# Editing a minibinder against CowN

A tyrosine on one of the target's helices lies at the heart of this site, flanked by charged side chains and a loop bearing a phenylalanine. The target is CowN, the N₂-fixation sustaining protein of Trichlorobacter lovleyi, and the binder is a helical design of 92 residues.

Target sequence: MSKPDRYVSFVGIDGDSNARKLVALLRRHIDDPARTNRFWELFKDKLEKINKPDETSGFSQDELYLVHAYINNIRELFETYDDQPALALLDRIEAESC

Starting binder: SSEYRKLLSKFKAPSPKDMAKQAVREAGTIAGGIELLKNNIGVTKKMKEYVKENKEEIGELEAQLTVLFLENLVDAYEVVIEMLEEELAAAQ

Computed backbone of the complex, before any changes:
């Protein structure tokens, strides 16, 4: 067990330092009972499954995938609470995917 | 990783609020919207099976990301159905 396993780990971690920071900023809002809802609680459940292979696809979600999949919901949340640093980071993450 | 990031742009879900509003608007009633979303789950699951069966044509990475997206979409539909069922019960 050698370099291929470490390479796969690095894809999920190294490519996502901004995504990990973004999720931390998001958690400040959705961990607050007054700001969360049923959708954000589902999102947290998905965060707990990070890097675990999905039973049907054989592929795991990572933080970057989840941020992109729900980017419009995340943007709306940050706009609702006027979180400008988080919005700036979100824009950077979106731009890095083009 | 560059290919992975470019593929991610294809997998954006609509918001649960937009899903609910569009479903009710199209169906004309809350109950109709719930049935429409239940039908969408069925279609989505069939599409997932199609993608799994055709990964060689689609490409292994893209197929895997697509299956994961479709699973997340089913989860979102289920949340929206629960929200609408609560709204319907409150209206009665």
């Amino acid at each position: 067990m050698s370099k291929p396993d470490r390479y796969v780990s690095f894809v999920g971690i190294d490519g996502d330092s901004n995504a990990r920071k973004l999720v931390a900023l998001l958690r400040r809002h959705i961990d607050d009972p007054a700001r969360t809802n049923r959708f954000w609680e589902l999102f947290k459940d998905k965060l707990e499954k990070i890097n675990k292979p999905d039973e049907t696809s054989g592929f795991s979600q990572d933080e970057l995938y989840l941020v992109h999949a729900y980017i419009n919901n995340i943007r709306e949340l940050f706009e609702t609470y006027d979180d400008q640093p988080a919005l700036a980071l979100l824009d950077r993450i979106e731009a890095e995917s083009c | 990783s560059s290919e992975y990031r470019k593929l991610l742009s294809k997998f954006k879900a609509p918001s649960p609020k937009d899903m609910a509003k569009q479903a009710v608007r199209e169906a004309g009633t809350i109950a109709g919207g719930i049935e429409l979303l239940k039908n969408n789950i069925g279609v989505t699951k069939k599409m997932k099976e199609y993608v799994k069966e055709n990964k060689e044509e689609i490409g292994e990475l893209e197929a895997q990301l697509t299956v994961l997206f479709l699973e997340n979409l089913v989860d979102a539909y289920e949340v929206v159905i629960e929200m609408l069922e609560e709204e319907l019960a409150a209206a009665q």

Nothing here is measured at the bench: structures and binding outcomes alike are computed. Each mutant is made from the incumbent, the best design so far, and every edit is to the binder.

## L65I

Leu65, on binder helix 4, lies against the target's Phe59 and Tyr65, with a backbone hydrogen bond to the latter. The mutant is predicted to bind about as tightly as the starting design, which stays the incumbent. Isoleucine keeps Tyr65 but gives up Phe59, apparently at little cost.

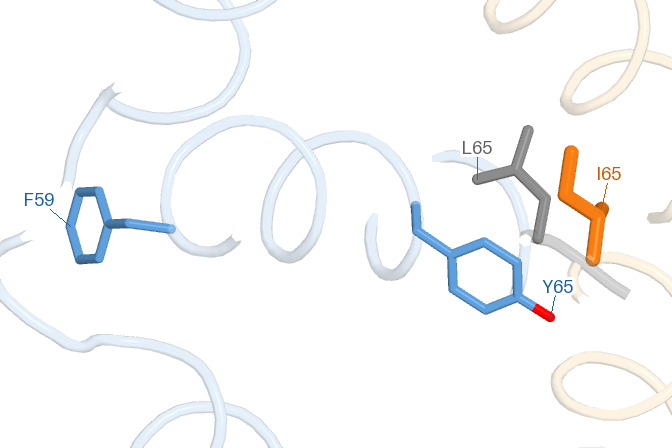
L65I beside target Phe59 and Tyr65, with the old side chain gray, the new one orange and target residues blue. Dashes in these pictures mark polar contacts in a single prediction; the text goes by what most predictions agree on, which may be fewer bonds.

## N72S

Asn72 on helix 4 touches and hydrogen-bonds to target Lys46. Predicted binding is probably weaker with serine. No reliable pose emerges, but serine may be too short to reach across the interface.

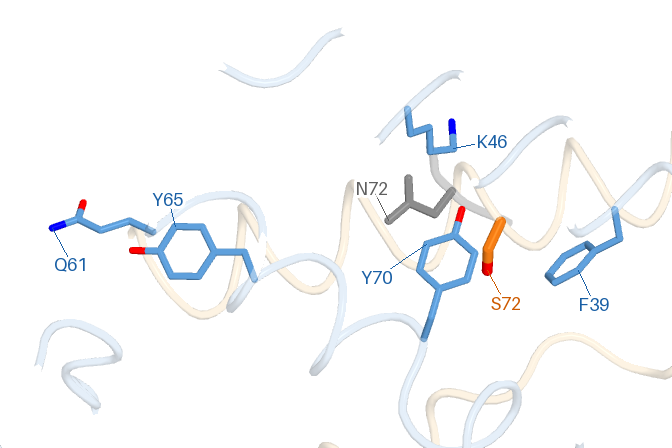
N72S with target Phe39, Lys46, Gln61, Tyr65 and Tyr70.

## L8W/Q64I

Leu8 on helix 1 nestles among target Leu64, Tyr65 and His68, while Gln64 on helix 4 rests on target Phe59. This mutant is predicted to bind far more weakly and cannot be placed with confidence. Tryptophan may overfill the leucine's niche, though either edit could be responsible.

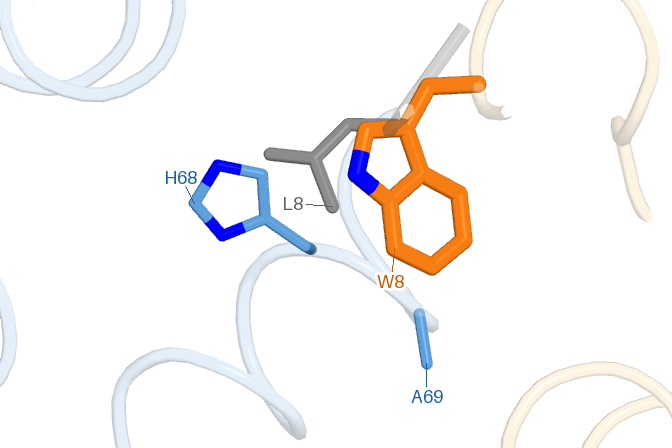
L8W near target His68 and Ala69, with the old binder laid onto the new pose.

## L65W

Tryptophan replaces the leucine that contacts target Phe59 and Tyr65. The prediction leans toward weaker binding. Trp65 meets target Tyr65 and His68, the pose shifts, and binder Arg5 loses its salt bridge to target Glu96. The large ring seems to fit only by displacing the binder.

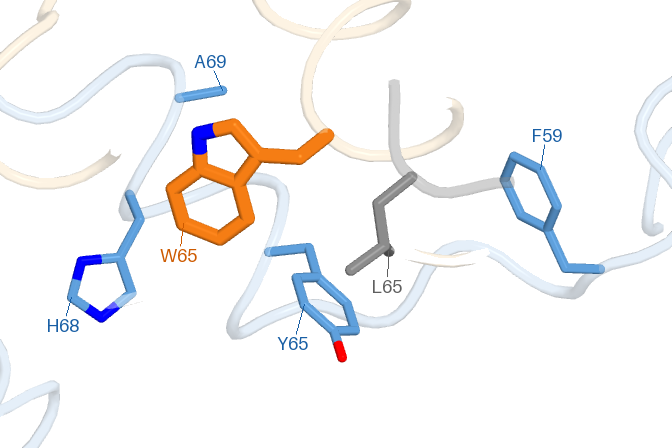
L65W among target Phe59, Tyr65, His68 and Ala69.

## E82D

Glu82 on helix 4 forms a salt bridge with target Arg38. Predicted binding is essentially unchanged, and the edit is not kept. The shorter aspartate hardly reaches the arginine, so this bridge appears dispensable, perhaps because binder Glu86 can pair with the same residue.

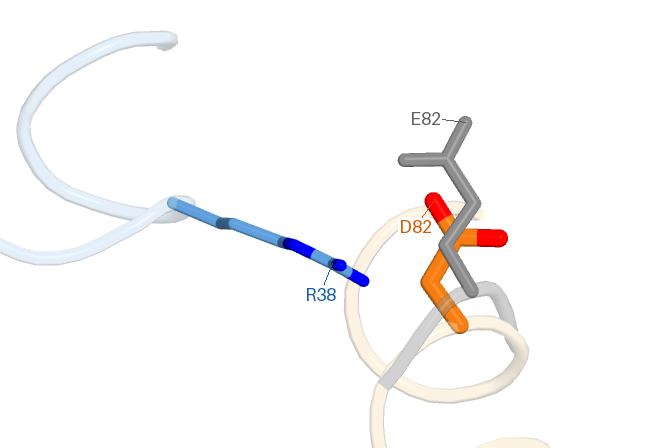
E82D beside target Arg38.

## L65I/E71K

Isoleucine again replaces Leu65 against target Phe59 and Tyr65. Lysine replaces Glu71 on helix 4, which hydrogen-bonds to target Thr56 and sits near the like charge of target Asp54. The pair is predicted to bind far more tightly and becomes the incumbent.

Lys71 forms a salt bridge with Asp54, Ile65 touches both aromatic rings, and the backbone of binder Ala13 gains a hydrogen bond to target Asn72. Since L65I alone is neutral, the likely cause is the charge reversal, which turns repulsion into attraction.

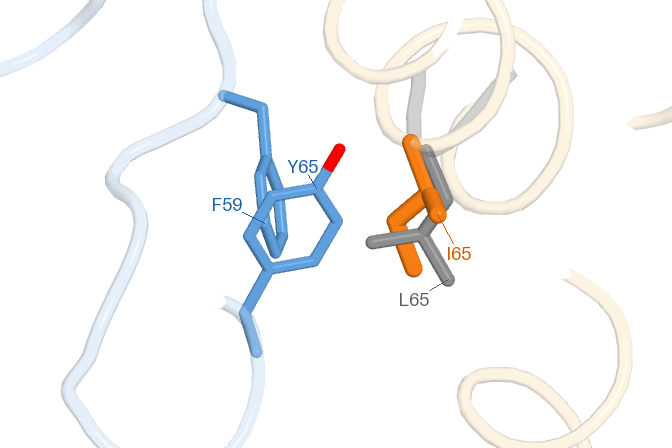
The L65I edit of this pair, with target Phe59 and Tyr65.

## I65D/E86G

Ile65 contacts target Phe59 and Tyr65, and Glu86, late in helix 4, pairs with target Arg38. Binding is predicted to be much weaker, with no dependable pose. Burying a carboxylate against aromatic rings is usually costly, while glycine removes a salt bridge and can loosen a helix. Either or both may matter.

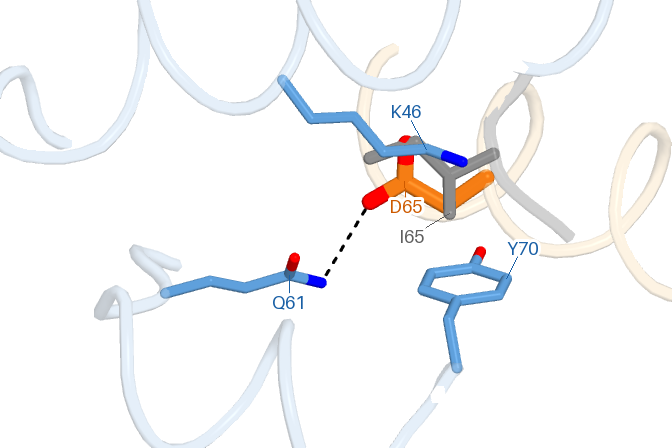
I65D with target Lys46, Gln61 and Tyr70, the old binder superimposed on the new pose.

## Q64F

Gln64 leans on Phe59 in the target's loop. With phenylalanine here, the design is predicted to bind far more weakly. Its placement is uncertain, but the space beside the loop may be too tight for a rigid ring.

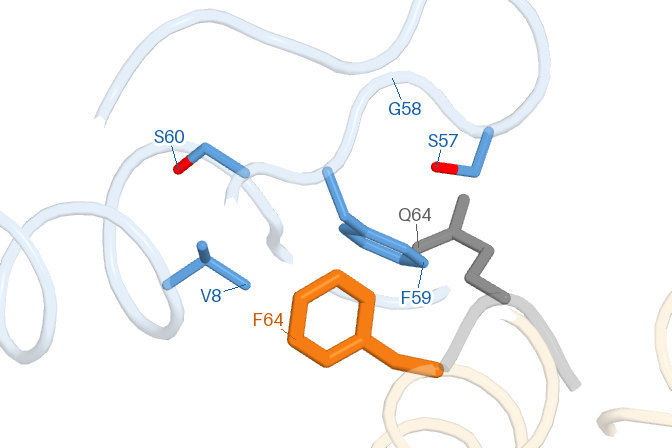
Q64F with target Val8, Ser57, Gly58, Phe59 and Ser60.

## A13T/K48S

Ala13, in the loop after helix 1, hydrogen-bonds through its backbone to target Ala69 and Asn72. Lys48 on helix 3 only grazes target Thr56. The mutant is predicted, with some doubt, to bind more weakly.

Thr13 keeps both bonds and adds another to Ala69, Ser48 makes no lasting contact, and binder Pro16 leaves target Phe39. These mixed changes do not clearly explain the result or implicate one edit.

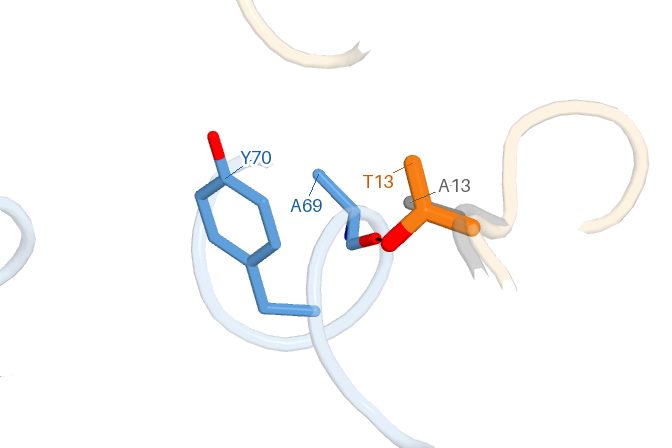
A13T beside target Ala69 and Tyr70.

## E86Q

Glu86, a salt-bridge partner of target Arg38, becomes a neutral amide of similar size. Much weaker binding is predicted. Gln86 has no stable target contact, and binder Gln64 comes off target Phe59. The negative charge probably matters here, which would also fit the mutant carrying E86G.

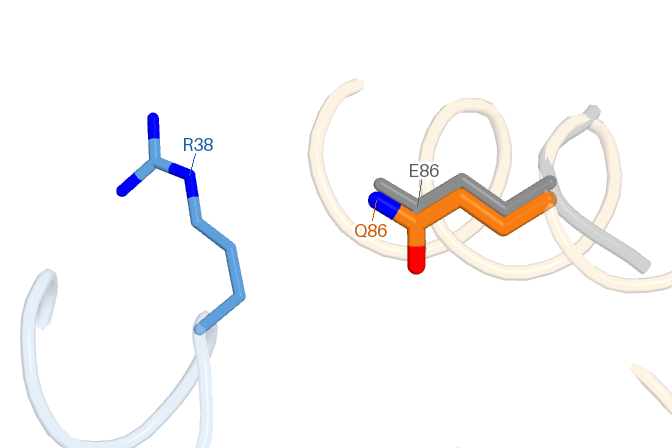
E86Q with target Arg38.

## A76D

Ala76 on helix 4 only brushes target Leu42. The aspartate mutant is predicted to bind far more tightly and takes over as incumbent. Asp76 lies against target Tyr70 and hydrogen-bonds to it, while binder Phe11 gains a backbone bond to target Ala69. A carboxylate is a good acceptor for a tyrosine hydroxyl, so the edit likely recruits a partner that alanine leaves unused.

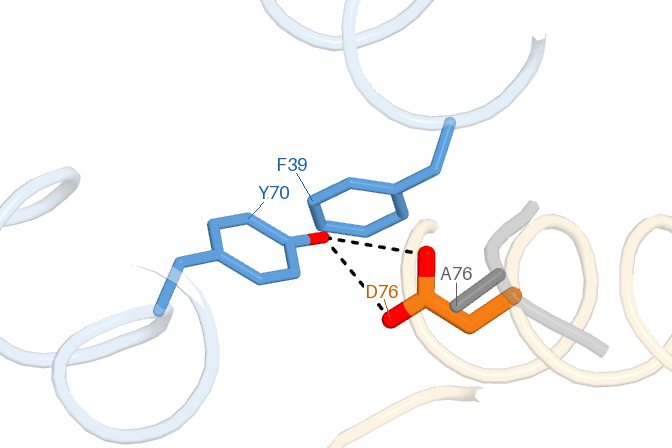
A76D with target Phe39 and Tyr70.

## Y4E

Tyr4 on helix 1 touches target Phe59, Asp62 and Leu64, and hydrogen-bonds to the aspartate. Predicted binding weakens sharply. Glu4 finds no steady partner, and binder Leu8 loses target Leu64 and His68. Removing the ring and bringing a negative charge near Asp62 plausibly loosens this helix's hold.

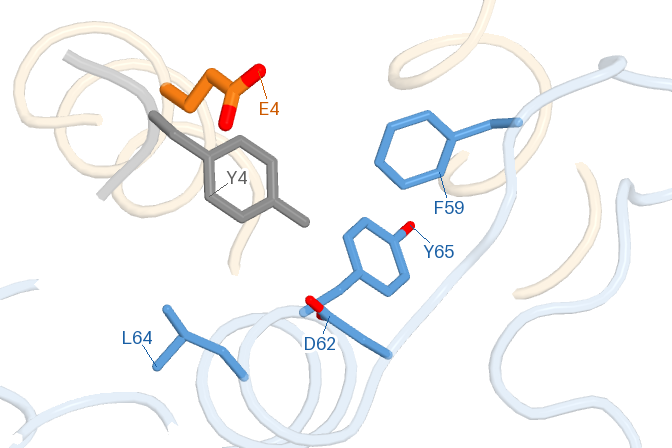
Y4E with target Phe59, Asp62, Leu64 and Tyr65.

## L61S/Q64S

Leu61 and Gln64, both on helix 4, contact target Phe59. With serine at both, the mutant is predicted to bind more weakly. Ser64 still touches the ring, but Ser61 does not. Thinner nonpolar cover over Phe59 is a reasonable explanation, although neither edit is tested alone.

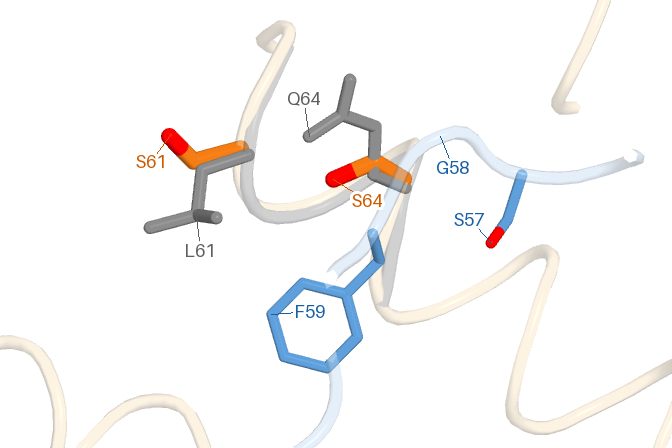
L61S and Q64S beside target Ser57, Gly58 and Phe59.

## P16V/Q64T

Pro16 on helix 2 rests on target Phe39, and Gln64 on target Phe59. Predicted binding holds about level, so the incumbent stays. Val16 keeps Phe39 and adds a backbone bond to target Asn73, while Thr64 touches target Arg6, Ser57 and Phe59. Losses elsewhere, including binder Leu61's contact with Phe59, may offset these gains.

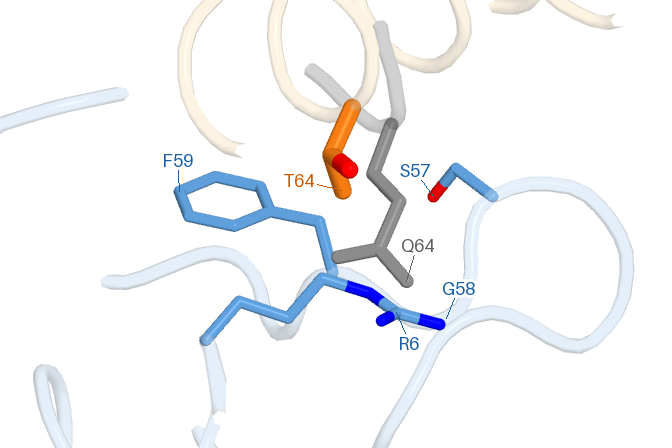
Q64T with target Arg6, Ser57, Gly58 and Phe59.

## S15P/G32E

Ser15, in the loop before helix 2, skims target Asn73 and Glu76, while Gly32 on helix 3 has no consistent target contact. The pair is predicted to bind more weakly.

Pro15 touches target Asn72 and Glu32 stays unengaged, but binder Phe11 and Ala13 lose their backbone bonds to target Ala69 and Asn72, respectively. Proline may distort the loop, though an effect of Glu32 on the fold cannot be excluded.

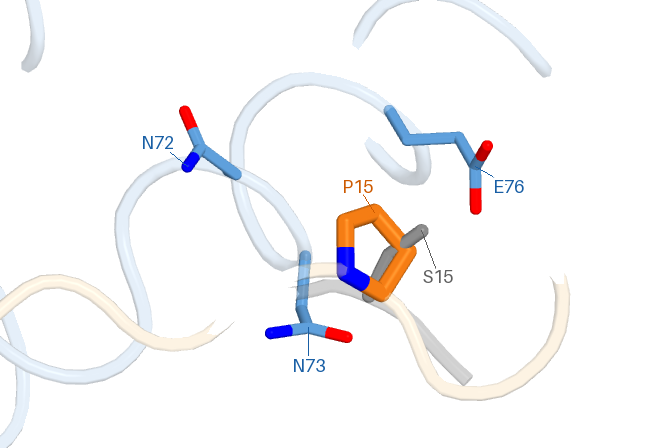
S15P near target Asn72, Asn73 and Glu76.

## N72Q

In the incumbent, binder Asn72 lies against target Lys46. Glutamine gives slightly tighter predicted binding and is carried forward. Gln72 keeps Lys46 and hydrogen-bonds to target Gln61 and Tyr65. The extra methylene seems to supply useful reach, consistent with the probable loss for the shorter serine.

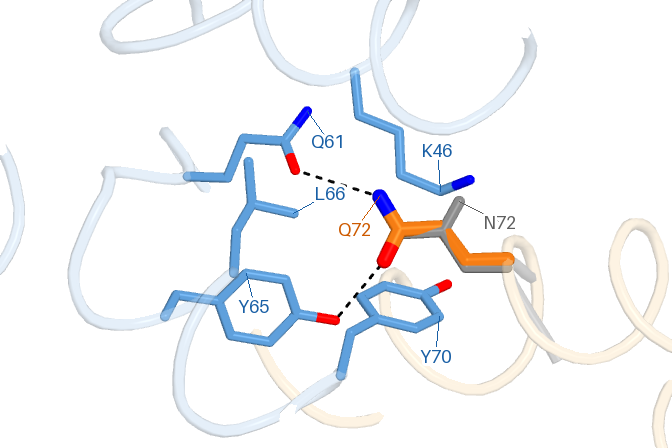
N72Q among target Lys46, Gln61, Tyr65, Leu66 and Tyr70.

## F69V

Phe69 on helix 4 covers target Ala69. The valine mutant is predicted to bind far more weakly and yields no trustworthy pose. A large side chain may be needed to fill the space over the small alanine, or to support the binder's own fold.

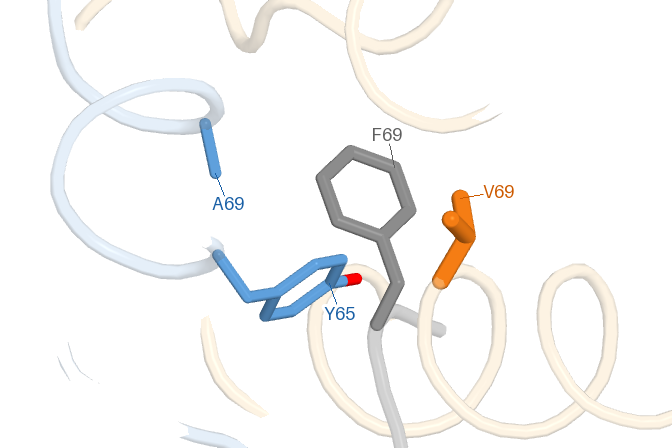
F69V with target Tyr65 and Ala69.

## R5H/P14Q

Arg5 on helix 1 contacts target Leu64 and Ser97 and forms a salt bridge with target Glu96. Pro14, in the binder's loop, lightly touches target Asn73. The prediction is for far weaker binding, with the pose unresolved. Histidine is shorter than arginine and mostly neutral, and losing proline may slacken the loop, but the two effects cannot be separated.

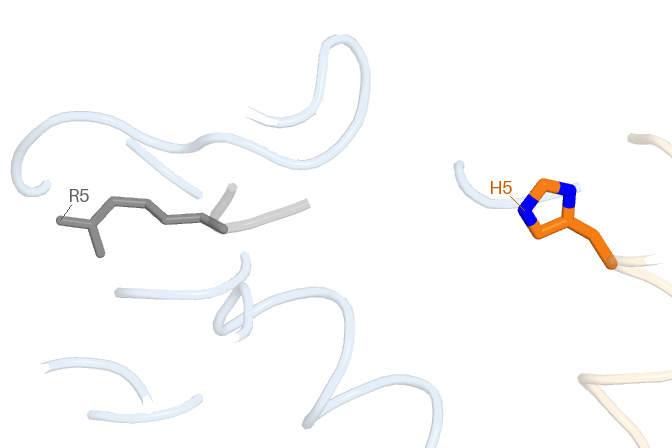
R5H with the old binder laid onto the new pose and no target residue near enough to draw.

## S9W

Ser9 on helix 1 makes only glancing contact with target His68 and Ser97. Predicted binding scarcely moves, and the incumbent stands. Trp9 reaches target Glu94 and Cys98, but binder Arg5 loses target Leu64 and its bridge to Glu96, so the ring may simply trade one set of contacts for another.

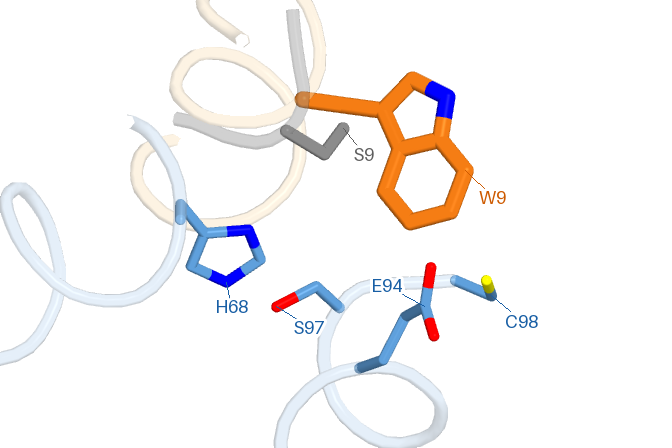
S9W with target His68, Glu94, Ser97 and Cys98.

## The final design: L65I/E71K/N72Q/A76D

The best design carries these four edits, all on helix 4. It is predicted to bind far more tightly than the start, with a confidently modelled interface.

Final binder: SSEYRKLLSKFKAPSPKDMAKQAVREAGTIAGGIELLKNNIGVTKKMKEYVKENKEEIGELEAQITVLFLKQLVDDYEVVIEMLEEELAAAQ

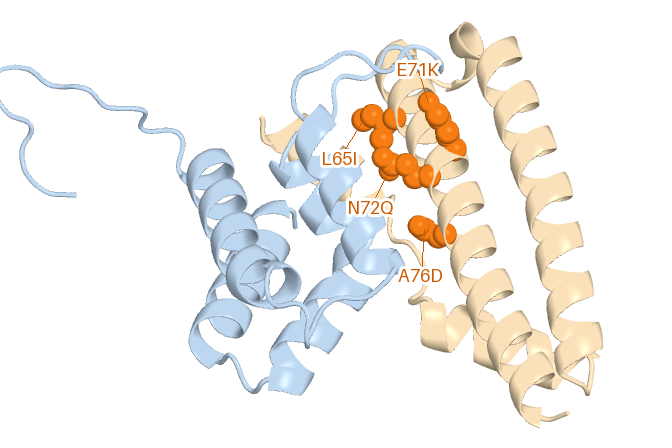
The whole final complex, with the target pale blue, the binder pale orange and side chains that differ from the start as orange spheres.

## What CowN wants from a binder

The predictions favor matched polar partners along helix 4: a positive side chain at binder position 71 for target Asp54, a hydrogen-bond acceptor such as aspartate at 76 for target Tyr70 and, more modestly, a long amide at 72 for target Gln61 and Tyr65. Near target Arg38, binder Glu82 tolerates shortening. Binder Glu86 appears worth keeping charged, although its salt bridge is not among the final contacts.

Around target Phe59 and Tyr65, they favor side chains of moderate size: leucine or isoleucine at binder position 65, glutamine or perhaps threonine at 64, and possibly leucine at 61. The binder's existing rings, Tyr4 and Phe69, are best retained. Paired edits suggest, less directly, keeping binder Arg5, Leu8 and the loop shape that presents backbone hydrogen bonds to target Ala69 and Asn72.

The predictions argue against acids facing target Asp54 or Asp62, and probably against a short side chain at binder position 72. Bulk alone does not help, since no mutant with a new aromatic ring at 8, 9, 64 or 65 is predicted to bind more tightly.